# Shaping an antibody interface for a carboxymuconolactone decarboxylase family protein

The target, a carboxymuconolactone decarboxylase family protein from Roseovarius indicus: MSEKHDAGMAVRRRVLGEAHVDRAEAAKTPLDAPFQEMITEGAWGTVWASDAISLRERSMLTLALLAATGNFEEIPMHIRATARTGASARDVAEAFQHVAV

The starting antibody Fv: VH: QVQLQQSRAELARPGASVKMSCKASGYKFLSYEIQWVKQRPGQALEWIGYILFHNNQSKNNQKFKDKATLTADKSSSTAYMQLSSLTSDDSAVYYCARTDSKNAYWGQGTTLTVSS VL: DIVLTQSPAILSVTPGDSVSLSCRASQSVEDELHWYQQRSHESPRLLITYADKLASGIPSRFSGNGSGTDFTLNINSVETEDFGMYFCQQTFAVIETFGGGTKLEIK

Computed backbone of the complex, before any changes:
């Protein structure tokens, strides 16, 4: 496992919670393991692991992107994650106003 | 076997600073944060904050924002906490911990005594 | 910060009694409420995770229930090794917090 994978796992646990991550890891199969590795390294280990902007700011961006691309099924998970990233209800509302324009 | 080994007890004067350590072993330490907790004698546990090894990203309880500085050294798998401007209120046992959804692994604690 | 209020502060019982300890959160923490035991001069020991799940290696006489703001730790038939402090912790919010504790002592 790469250092980027391991860093991605640490950030993922902070953002989504230990129970979510442990369930997801327990459910991996040989068929989806390469895809899960790409997501862990790319999304979590590269983007979310960067401290260039805060976890709060990343939650706002992620929610806006999910809404803008029509990926509505992932929005509830990322709304729940705002409790751990520190994005407020006002932050979320501001992010969605950006999508509406 | 997951183990968190903390540095030994510290005795300090008011106004000084101390830096204590928590060495992680027996697991993929980069994949887990380290949390720090304070406990004054006979008192409740107080959450200080967390630190990530890969980039030193941390977050403190606002109560400890100017008191505690969390850092990590991934080459030695060691997390650090520095306490500054010590007062008698800082006399406590300080723990590091690593958790997952079914387990909690705690260090043995480092006792800090601040006396004039 | 989310405040966790534990009651009672002290609970005096005889071995063999069954007891319930309360933890109330100032706002919903969903199921992200955990229970710890701490004996004198020891590190905390995780008992219950996510409101109602036993941590690894914990005897079944310990159980938890609740969600949202009201949580309970149950100890069925207290044993002598169970005396000590009990703390609840929430991990729902970015700033995690502990309750003030309940001391379980021998009557």
């Amino acid at each position: 496992m790469s250092e980027k994978h391991d860093a991605g796992m640490a950030v993922r646990r902070r953002v989504l919670g230990e129970a979510h991550v442990d369930r997801a890891e327990a459910a991996k199969t040989p068929l989806d393991a390469p895809f899960q590795e790409m997501i862990t390294e790319g999304a979590w280990g590269t983007v979310w692991a960067s401290d260039a902007i805060s976890l709060r700011e990343r939650s706002m961006l992620t929610l806006a992107l999910l809404a803008a691309t029509g990926n509505f099924e992932e929005i509830p998970m990322h709304i729940r994650a705002t409790a751990r990233t520190g994005a407020s209800a006002r932050d979320v509302a501001e992010a969605f106003q950006h999508v509406a324009v | 076997q997951v183990q968190l080994q903390q540095s030994r007890a510290e005795l300090a004067r008011p106004g000084a600073s101390v830096k204590m350590s928590c060495k992680a072993s027996g697991y993929k330490f980069l994949s887990y944060e380290i949390q720090w907790v304070k406990q004054r004698p006979g008192q409740a546990l107080e959450w200080i904050g967390y630190i990530l090894f890969h980039n030193n990203q941390s977050k403190n309880n606002q109560k400890f924002k100017d008191k505690a500085t969390l850092t990590a050294d991934k080459s030695s798998s060691t997390a650090y906490m520095q306490l500054s401007s010590l007062t008698s209120d800082d006399s406590a046992v300080y723990y590091c911990a690593r958790t997952d959804s079914k387990n909690a692994y705690w260090g043995q604690g480092t006792t800090l005594t601040v006396s004039s | 910060d989310i405040v966790l209020t534990q009651s009672p502060a002290i609970l005096s019982v005889t071995p063999g009694d069954s007891v319930s300890l309360s933890c109330r959160a100032s706002q919903s923490v969903e199921d992200e409420l955990h229970w710890y035991q701490q004996r004198s001069h020891e590190s905390p020991r995780l008992l219950i995770t996510y409101a109602d799940k036993l941590a690894s290696g914990i005897p079944s006489r310990f159980s938890g229930n609740g969600s949202g703001t009201d949580f309970t730790l149950n100890i069925n038939s207290v044993e002598t090794e169970d005396f000590g402090m009990y703390f609840c912790q929430q991990t729902f919010a970015v700033i995690e917090t502990f309750g003030g504790g309940t001391k379980l002592e021998i009557k």

The site is mostly helical. The heavy chain meets the target from Glu3 to Asp22 and at Ala49, while the light chain reaches target Arg14, Ala19, Arg80, Ala83 and Arg84. Numbering is sequential along each chain.

All structures and binding changes here are computed predictions, unconfirmed by measurement. Each step is compared with the parent sequence, the best design so far, and its substitutions carry forward only where stated.

## Heavy-chain loops and their light-chain neighbours

Is heavy-chain Thr99 to Ser, at a position grazing target Glu18, expected to increase affinity? No; little change is expected. Serine also just brushes Glu18, suggesting that threonine's methyl group adds little.

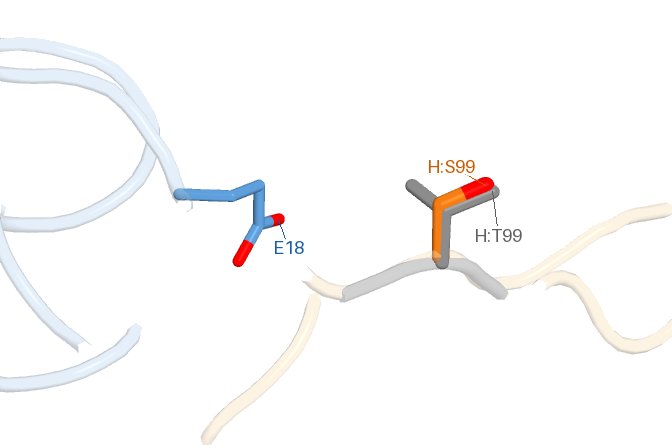
Heavy-chain Thr99 to Ser beside target Glu18, with the old side chain gray, the new one orange and the target blue. Only one of the repeated predictions is pictured each time, with dashes for its possible hydrogen bonds; the discussion ignores those that don't recur across predictions.

Heavy-chain Tyr32 lies against target Arg13 and hydrogen-bonds to it. Does the Tyr32 to Glu variant bind more or less avidly? Far less avidly, by prediction. No reliable pose emerges, but an opposite charge appears to be a poor replacement for a ring against this arginine.

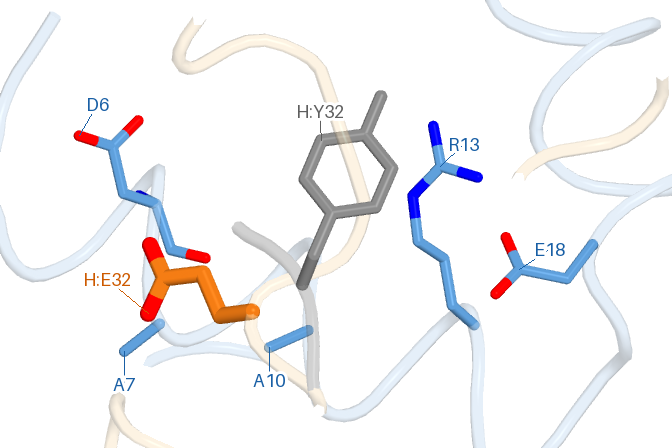
Heavy-chain Tyr32 to Glu, overlaid on the parent pose near target Asp6, Ala10, Arg13 and Glu18.

Heavy-chain Tyr50 rests on target Arg14, and heavy-chain Asp100 sits near the like charge of target Asp22. What is the verdict on Tyr50 to Leu with Asp100 to Glu? Strongly detrimental, as modelled. The binding geometry is uncertain; losing the ring may matter, but either substitution could be responsible.

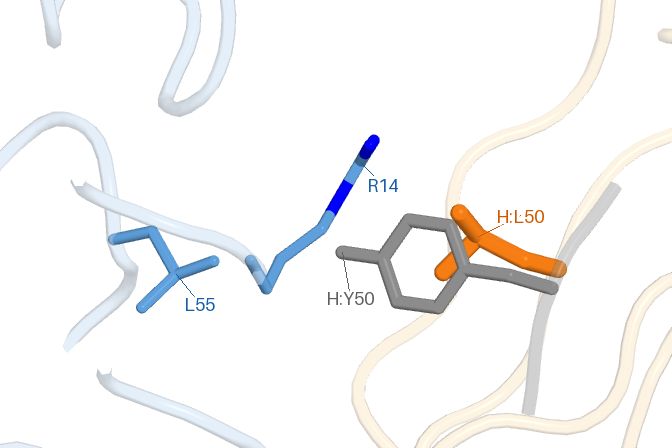
Heavy-chain Tyr50 to Leu with target Arg14 and Leu55.

Heavy-chain Tyr32 contacts target Arg13, and light-chain Phe92 contacts target Ala83. Is Tyr32 to Glu with Phe92 to Lys harmful or helpful? It is predicted to be very harmful, with no dependable pose. Glu32 alone already causes a large drop, so the lysine's effect is unknown.

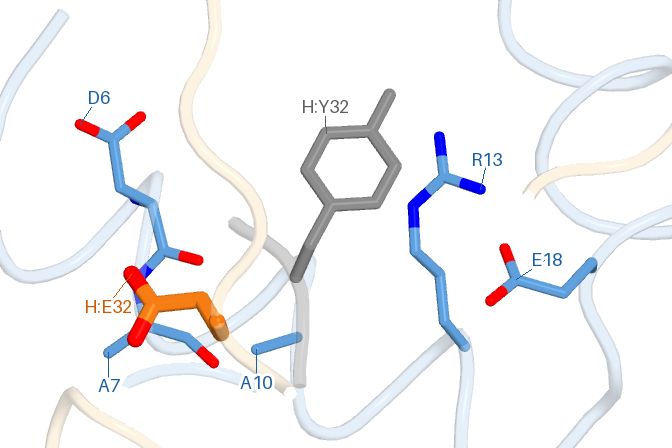
Heavy-chain Tyr32 to Glu, placed on the parent pose beside target Asp6, Ala10, Arg13 and Glu18.

Light-chain Tyr50 touches target Ala19 and hydrogen-bonds to its backbone. Does Tyr50 to Asp, with heavy-chain Tyr32 to Phe at target Arg13, weaken or strengthen the grip? Neither; the predicted grip is essentially unchanged. Phe32 stays against Arg13 without the hydrogen bond, Asp50 only skims Ala19, and light-chain Glu30 gains packing against target Arg80. At heavy-chain position 32, the ring probably matters more than the hydroxyl.

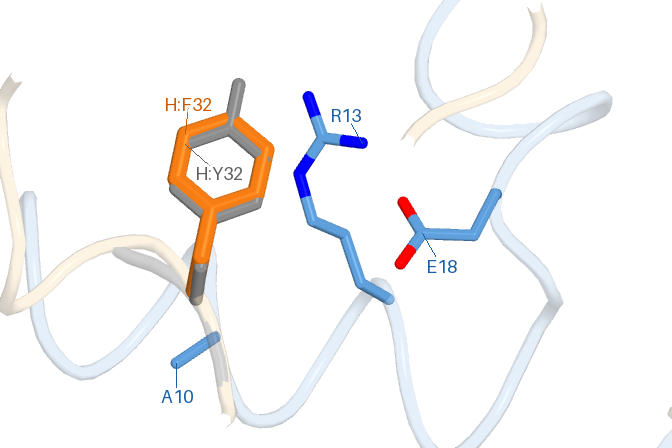
Heavy-chain Tyr32 to Phe with target Ala10, Arg13 and Glu18.

Heavy-chain Ser101 nestles against target Glu18, Ala19 and Asp22, hydrogen-bonding to the last. Is Ser101 to Asn, with heavy-chain Tyr50 to Asp at target Arg14, expected to increase affinity? No; a large decrease is expected. The antibody cannot be placed reliably, leaving both crowding at 101 and the missing ring as possible causes.

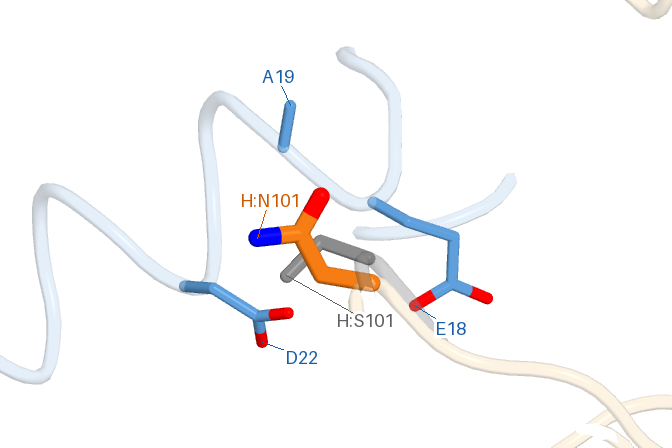
Heavy-chain Ser101 to Asn with target Glu18, Ala19 and Asp22.

## The CDR3 loops and CDR-H1

Light-chain Thr91 hydrogen-bonds to target Arg84 through its own backbone. Does the Thr91 to Ser variant bind more or less avidly? About equally, in the prediction. The bond persists, probably because it does not involve the altered side chain.

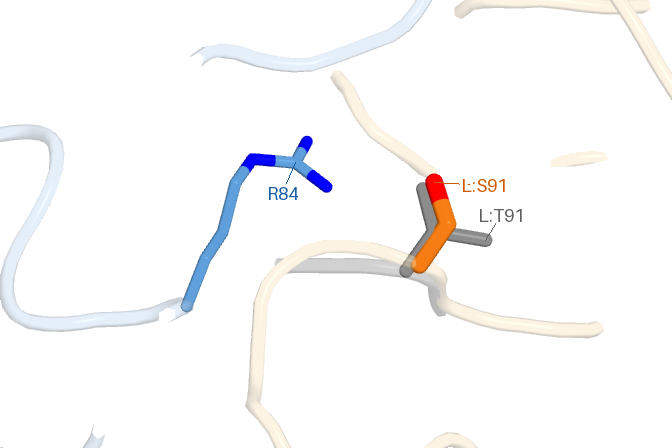
Light-chain Thr91 to Ser with target Arg84.

What is the verdict on heavy-chain Thr99 to His, where threonine grazes target Glu18? Neutral, as computed. Histidine makes similarly faint contact. The backbone bond from light-chain Thr91 to target Arg84 disappears, suggesting that it is dispensable.

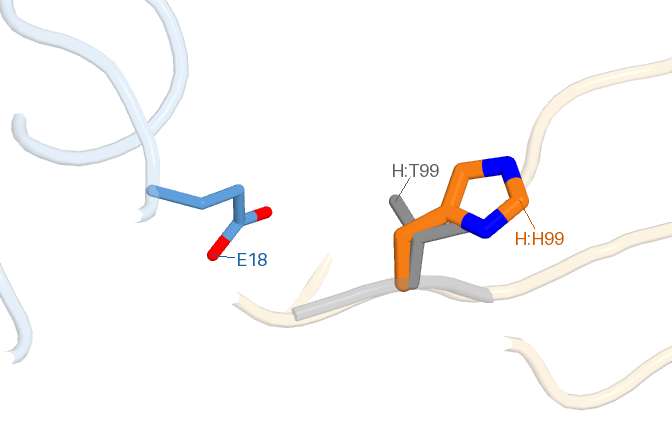
Heavy-chain Thr99 to His with target Glu18.

Heavy-chain Leu30 leans on target Glu3 and Asp6, while heavy-chain Ser31 hydrogen-bonds to Asp6 and, backbone to backbone, to target Ala10. Is Leu30 to Met with Ser31 to Pro harmful or helpful? Very harmful, by prediction, and no trustworthy pose results. Proline lacks both a hydroxyl and a backbone NH, a plausible cause, though methionine may contribute.

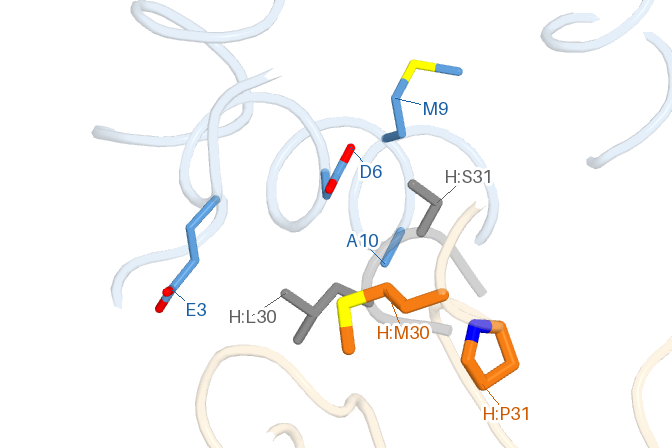
Heavy-chain Leu30 to Met and Ser31 to Pro, overlaid on the parent pose near target Glu3, Asp6, Met9 and Ala10.

Does heavy-chain Ser31 to Pro, at target Asp6 and Ala10, weaken or strengthen the grip when paired with heavy-chain Thr99 to Leu beside target Glu18? It weakens the predicted grip. Pro31 holds no stable contact, while Leu99 still grazes Glu18. Heavy-chain Leu30 leaves Asp6, and heavy-chain Tyr32 and His54 lose their hydrogen bonds to target Arg13 and Ala49. Heavy-chain Phe29 now meets target Met1, and Tyr32 meets target Met9 and Ala10. Proline is the likelier cause, since position 99 tolerates other substitutions.

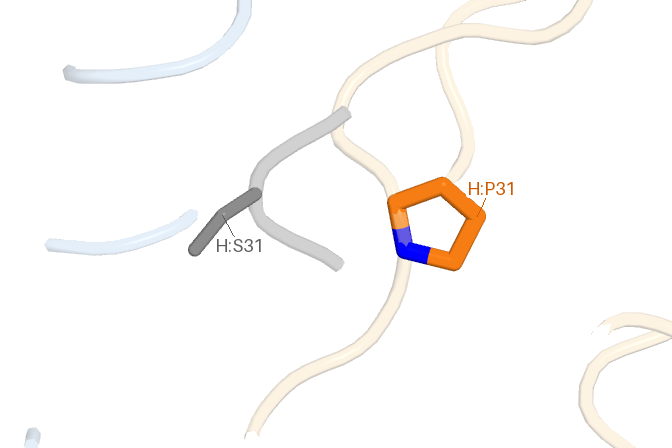
Heavy-chain Ser31 to Pro, with the parent antibody overlaid on the new pose.

## Around the target's arginines and Ala19

Light-chain Val94 shares a backbone hydrogen bond with target Ala83 and rests on target Arg84. Is Val94 to Glu expected to increase affinity? Yes, an increase is expected, and Glu94 joins the parent sequence. It keeps both contacts and also reaches target Gly86. Negative charge probably suits this arginine-rich patch, although Glu94 forms no modelled salt bridge.

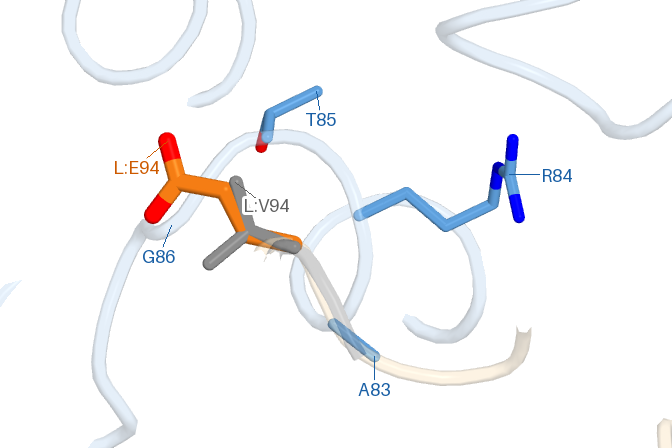
Light-chain Val94 to Glu with target Ala83, Arg84, Thr85 and Gly86.

Heavy-chain Glu33 forms a salt bridge with target Arg14. Does the Glu33 to Asp variant bind more or less avidly? Less avidly, as modelled. The bridge survives and heavy-chain Leu52 gains contact with target Ala10, so the contacts do not explain the loss. The shorter acid may bridge with poorer geometry.

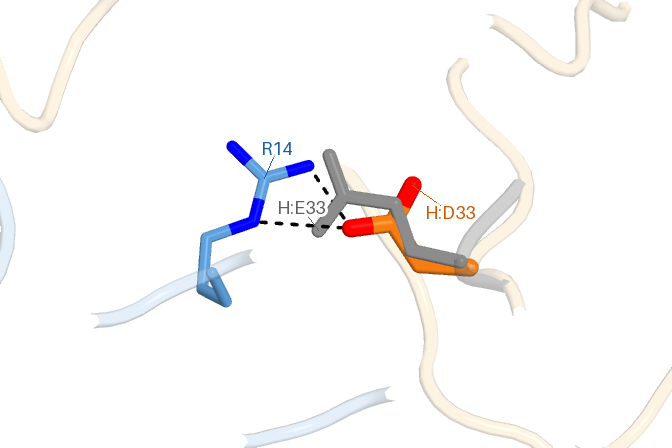
Heavy-chain Glu33 to Asp with target Arg14.

Heavy-chain Asn56 has no lasting target contact, whereas light-chain Tyr50 touches and hydrogen-bonds to target Ala19. What is the verdict on Asn56 to Ser with Tyr50 to Asn? Beneficial, by prediction, and both join the parent sequence. Ser56 is likewise unengaged, and Asn50 only brushes Ala19. Heavy-chain Gln57 now meets target Asp51, while heavy-chain Ser101 loses its packing against target Glu18. A small repositioning may help, but neither substitution can be credited alone.

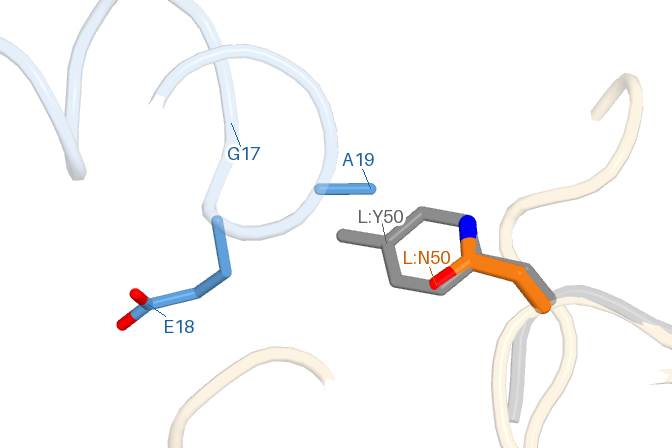
Light-chain Tyr50 to Asn with target Gly17, Glu18 and Ala19.

In this parent sequence, light-chain Glu94 bonds to the backbone of target Ala83 and lies against target Arg84. Is Glu94 to Tyr harmful or helpful? Harmful, in the prediction. Tyrosine keeps the backbone bond but rests on target Gly86 instead of Arg84. Losing both the charge and the arginine contact is the likely cost.

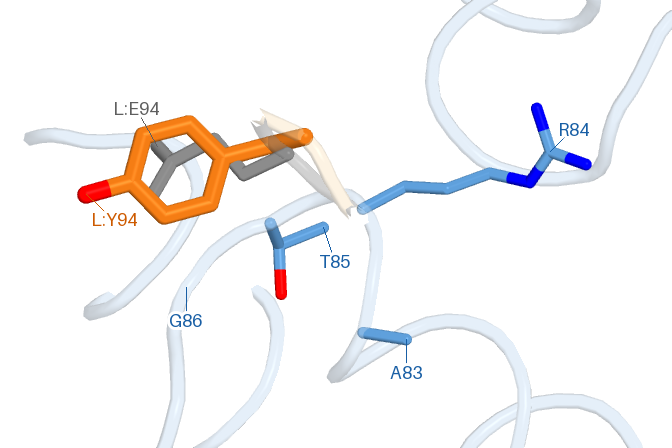
Light-chain Glu94 to Tyr with target Ala83, Arg84, Thr85 and Gly86.

Light-chain Glu32 forms salt bridges with target Arg80 and Arg84. Does Glu32 to Arg, with heavy-chain Asp100 to Glu near target Asp22, weaken or strengthen the grip? It greatly weakens the predicted grip, leaving no credible pose. Repulsion among arginines is a likely reason, although Glu100 also appears in an earlier steep loss and may share the blame.

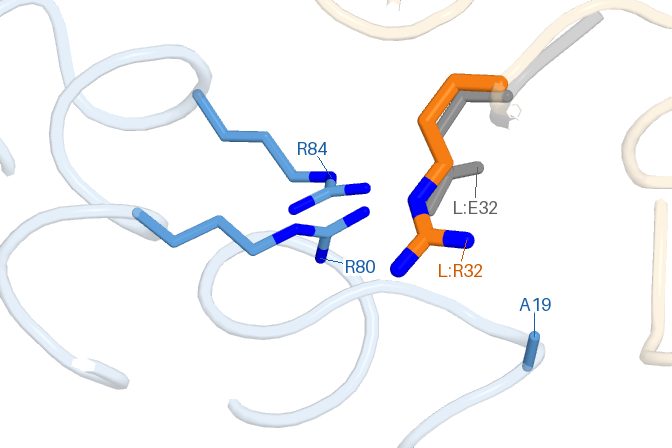
Light-chain Glu32 to Arg, overlaid on the parent pose near target Ala19, Arg80 and Arg84.

## Beside target Glu18 and Asp6

Is heavy-chain Thr99 to Arg, where threonine skims target Glu18, expected to increase affinity? No; essentially no change is expected. Arginine also hardly reaches Glu18, so the opposite charges are probably too poorly placed to pair.

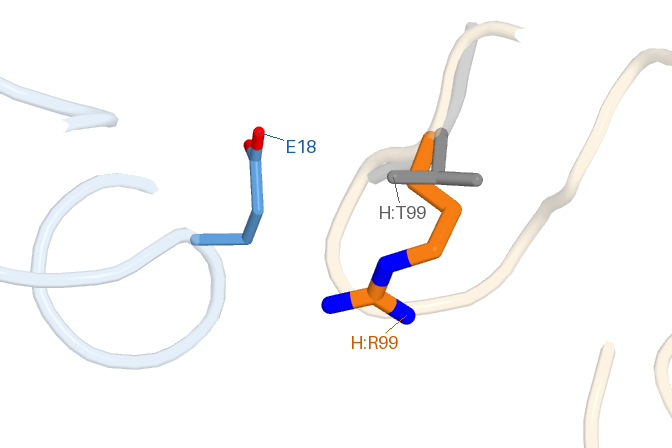
Heavy-chain Thr99 to Arg with target Glu18.

Heavy-chain Lys28 lightly brushes target Met1 and Asp6. Does the Lys28 to Asp variant bind more or less avidly? About equally, as computed. Asp28 sits near the like charge of Asp6, and heavy-chain Leu30 loses its packing against target Glu3. Water may soften the repulsion at this edge.

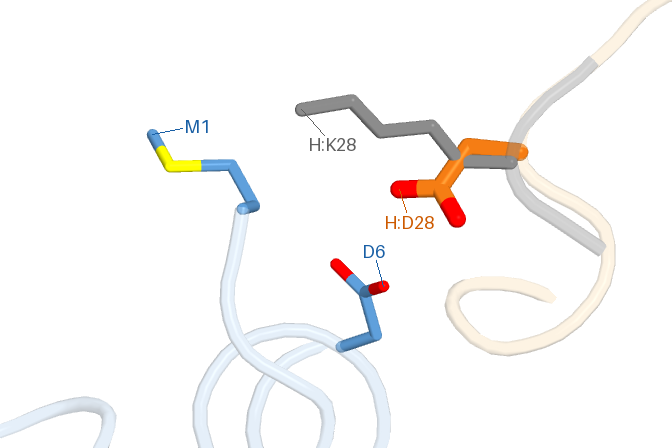
Heavy-chain Lys28 to Asp with target Met1 and Asp6.

## The whole interface

The best design overall: VH: QVQLQQSRAELARPGASVKMSCKASGYKFLSYEIQWVKQRPGQALEWIGYILFHNSQSKNNQKFKDKATLTADKSSSTAYMQLSSLTSDDSAVYYCARTDSKNAYWGQGTTLTVSS VL: DIVLTQSPAILSVTPGDSVSLSCRASQSVEDELHWYQQRSHESPRLLITNADKLASGIPSRFSGNGSGTDFTLNINSVETEDFGMYFCQQTFAEIETFGGGTKLEIK

It carries heavy-chain Asn56 to Ser, light-chain Tyr50 to Asn and light-chain Val94 to Glu. It is predicted to be far better than the start, with moderate confidence in the modelled interface.

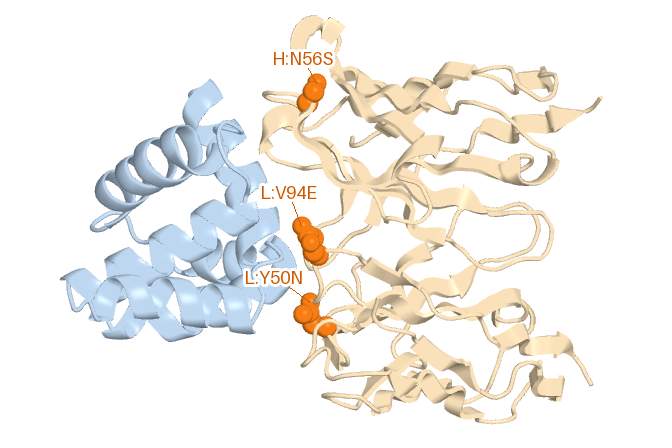
The final complex, with the target pale blue, the antibody pale orange and the side chains that differ from the start as orange spheres.

The predictions favor acidic side chains facing the target's arginines. Light-chain Glu30, Asp31 and Glu32 pair with target Arg80, while light-chain Glu32 and Glu94 meet target Arg84. Target Arg14 pairs with light-chain Glu96 and heavy-chain Glu33, where glutamate is preferred to aspartate.

On the heavy chain, they also favor an aromatic ring at 32 against target Arg13. Paired substitutions suggest, less firmly, keeping heavy-chain Tyr50 and the small hydrogen-bonding Ser31 and Ser101. Heavy-chain Ser56 and light-chain Asn50 are favored together. Heavy-chain positions 28 and 99 and light-chain position 91 tolerate the substitutions tried.

The predictions argue against glutamate at heavy-chain 32, a shortened acid at heavy-chain 33 and tyrosine at light-chain 94. Proline at heavy-chain 31 and positive charge at light-chain 32 are probably also best avoided.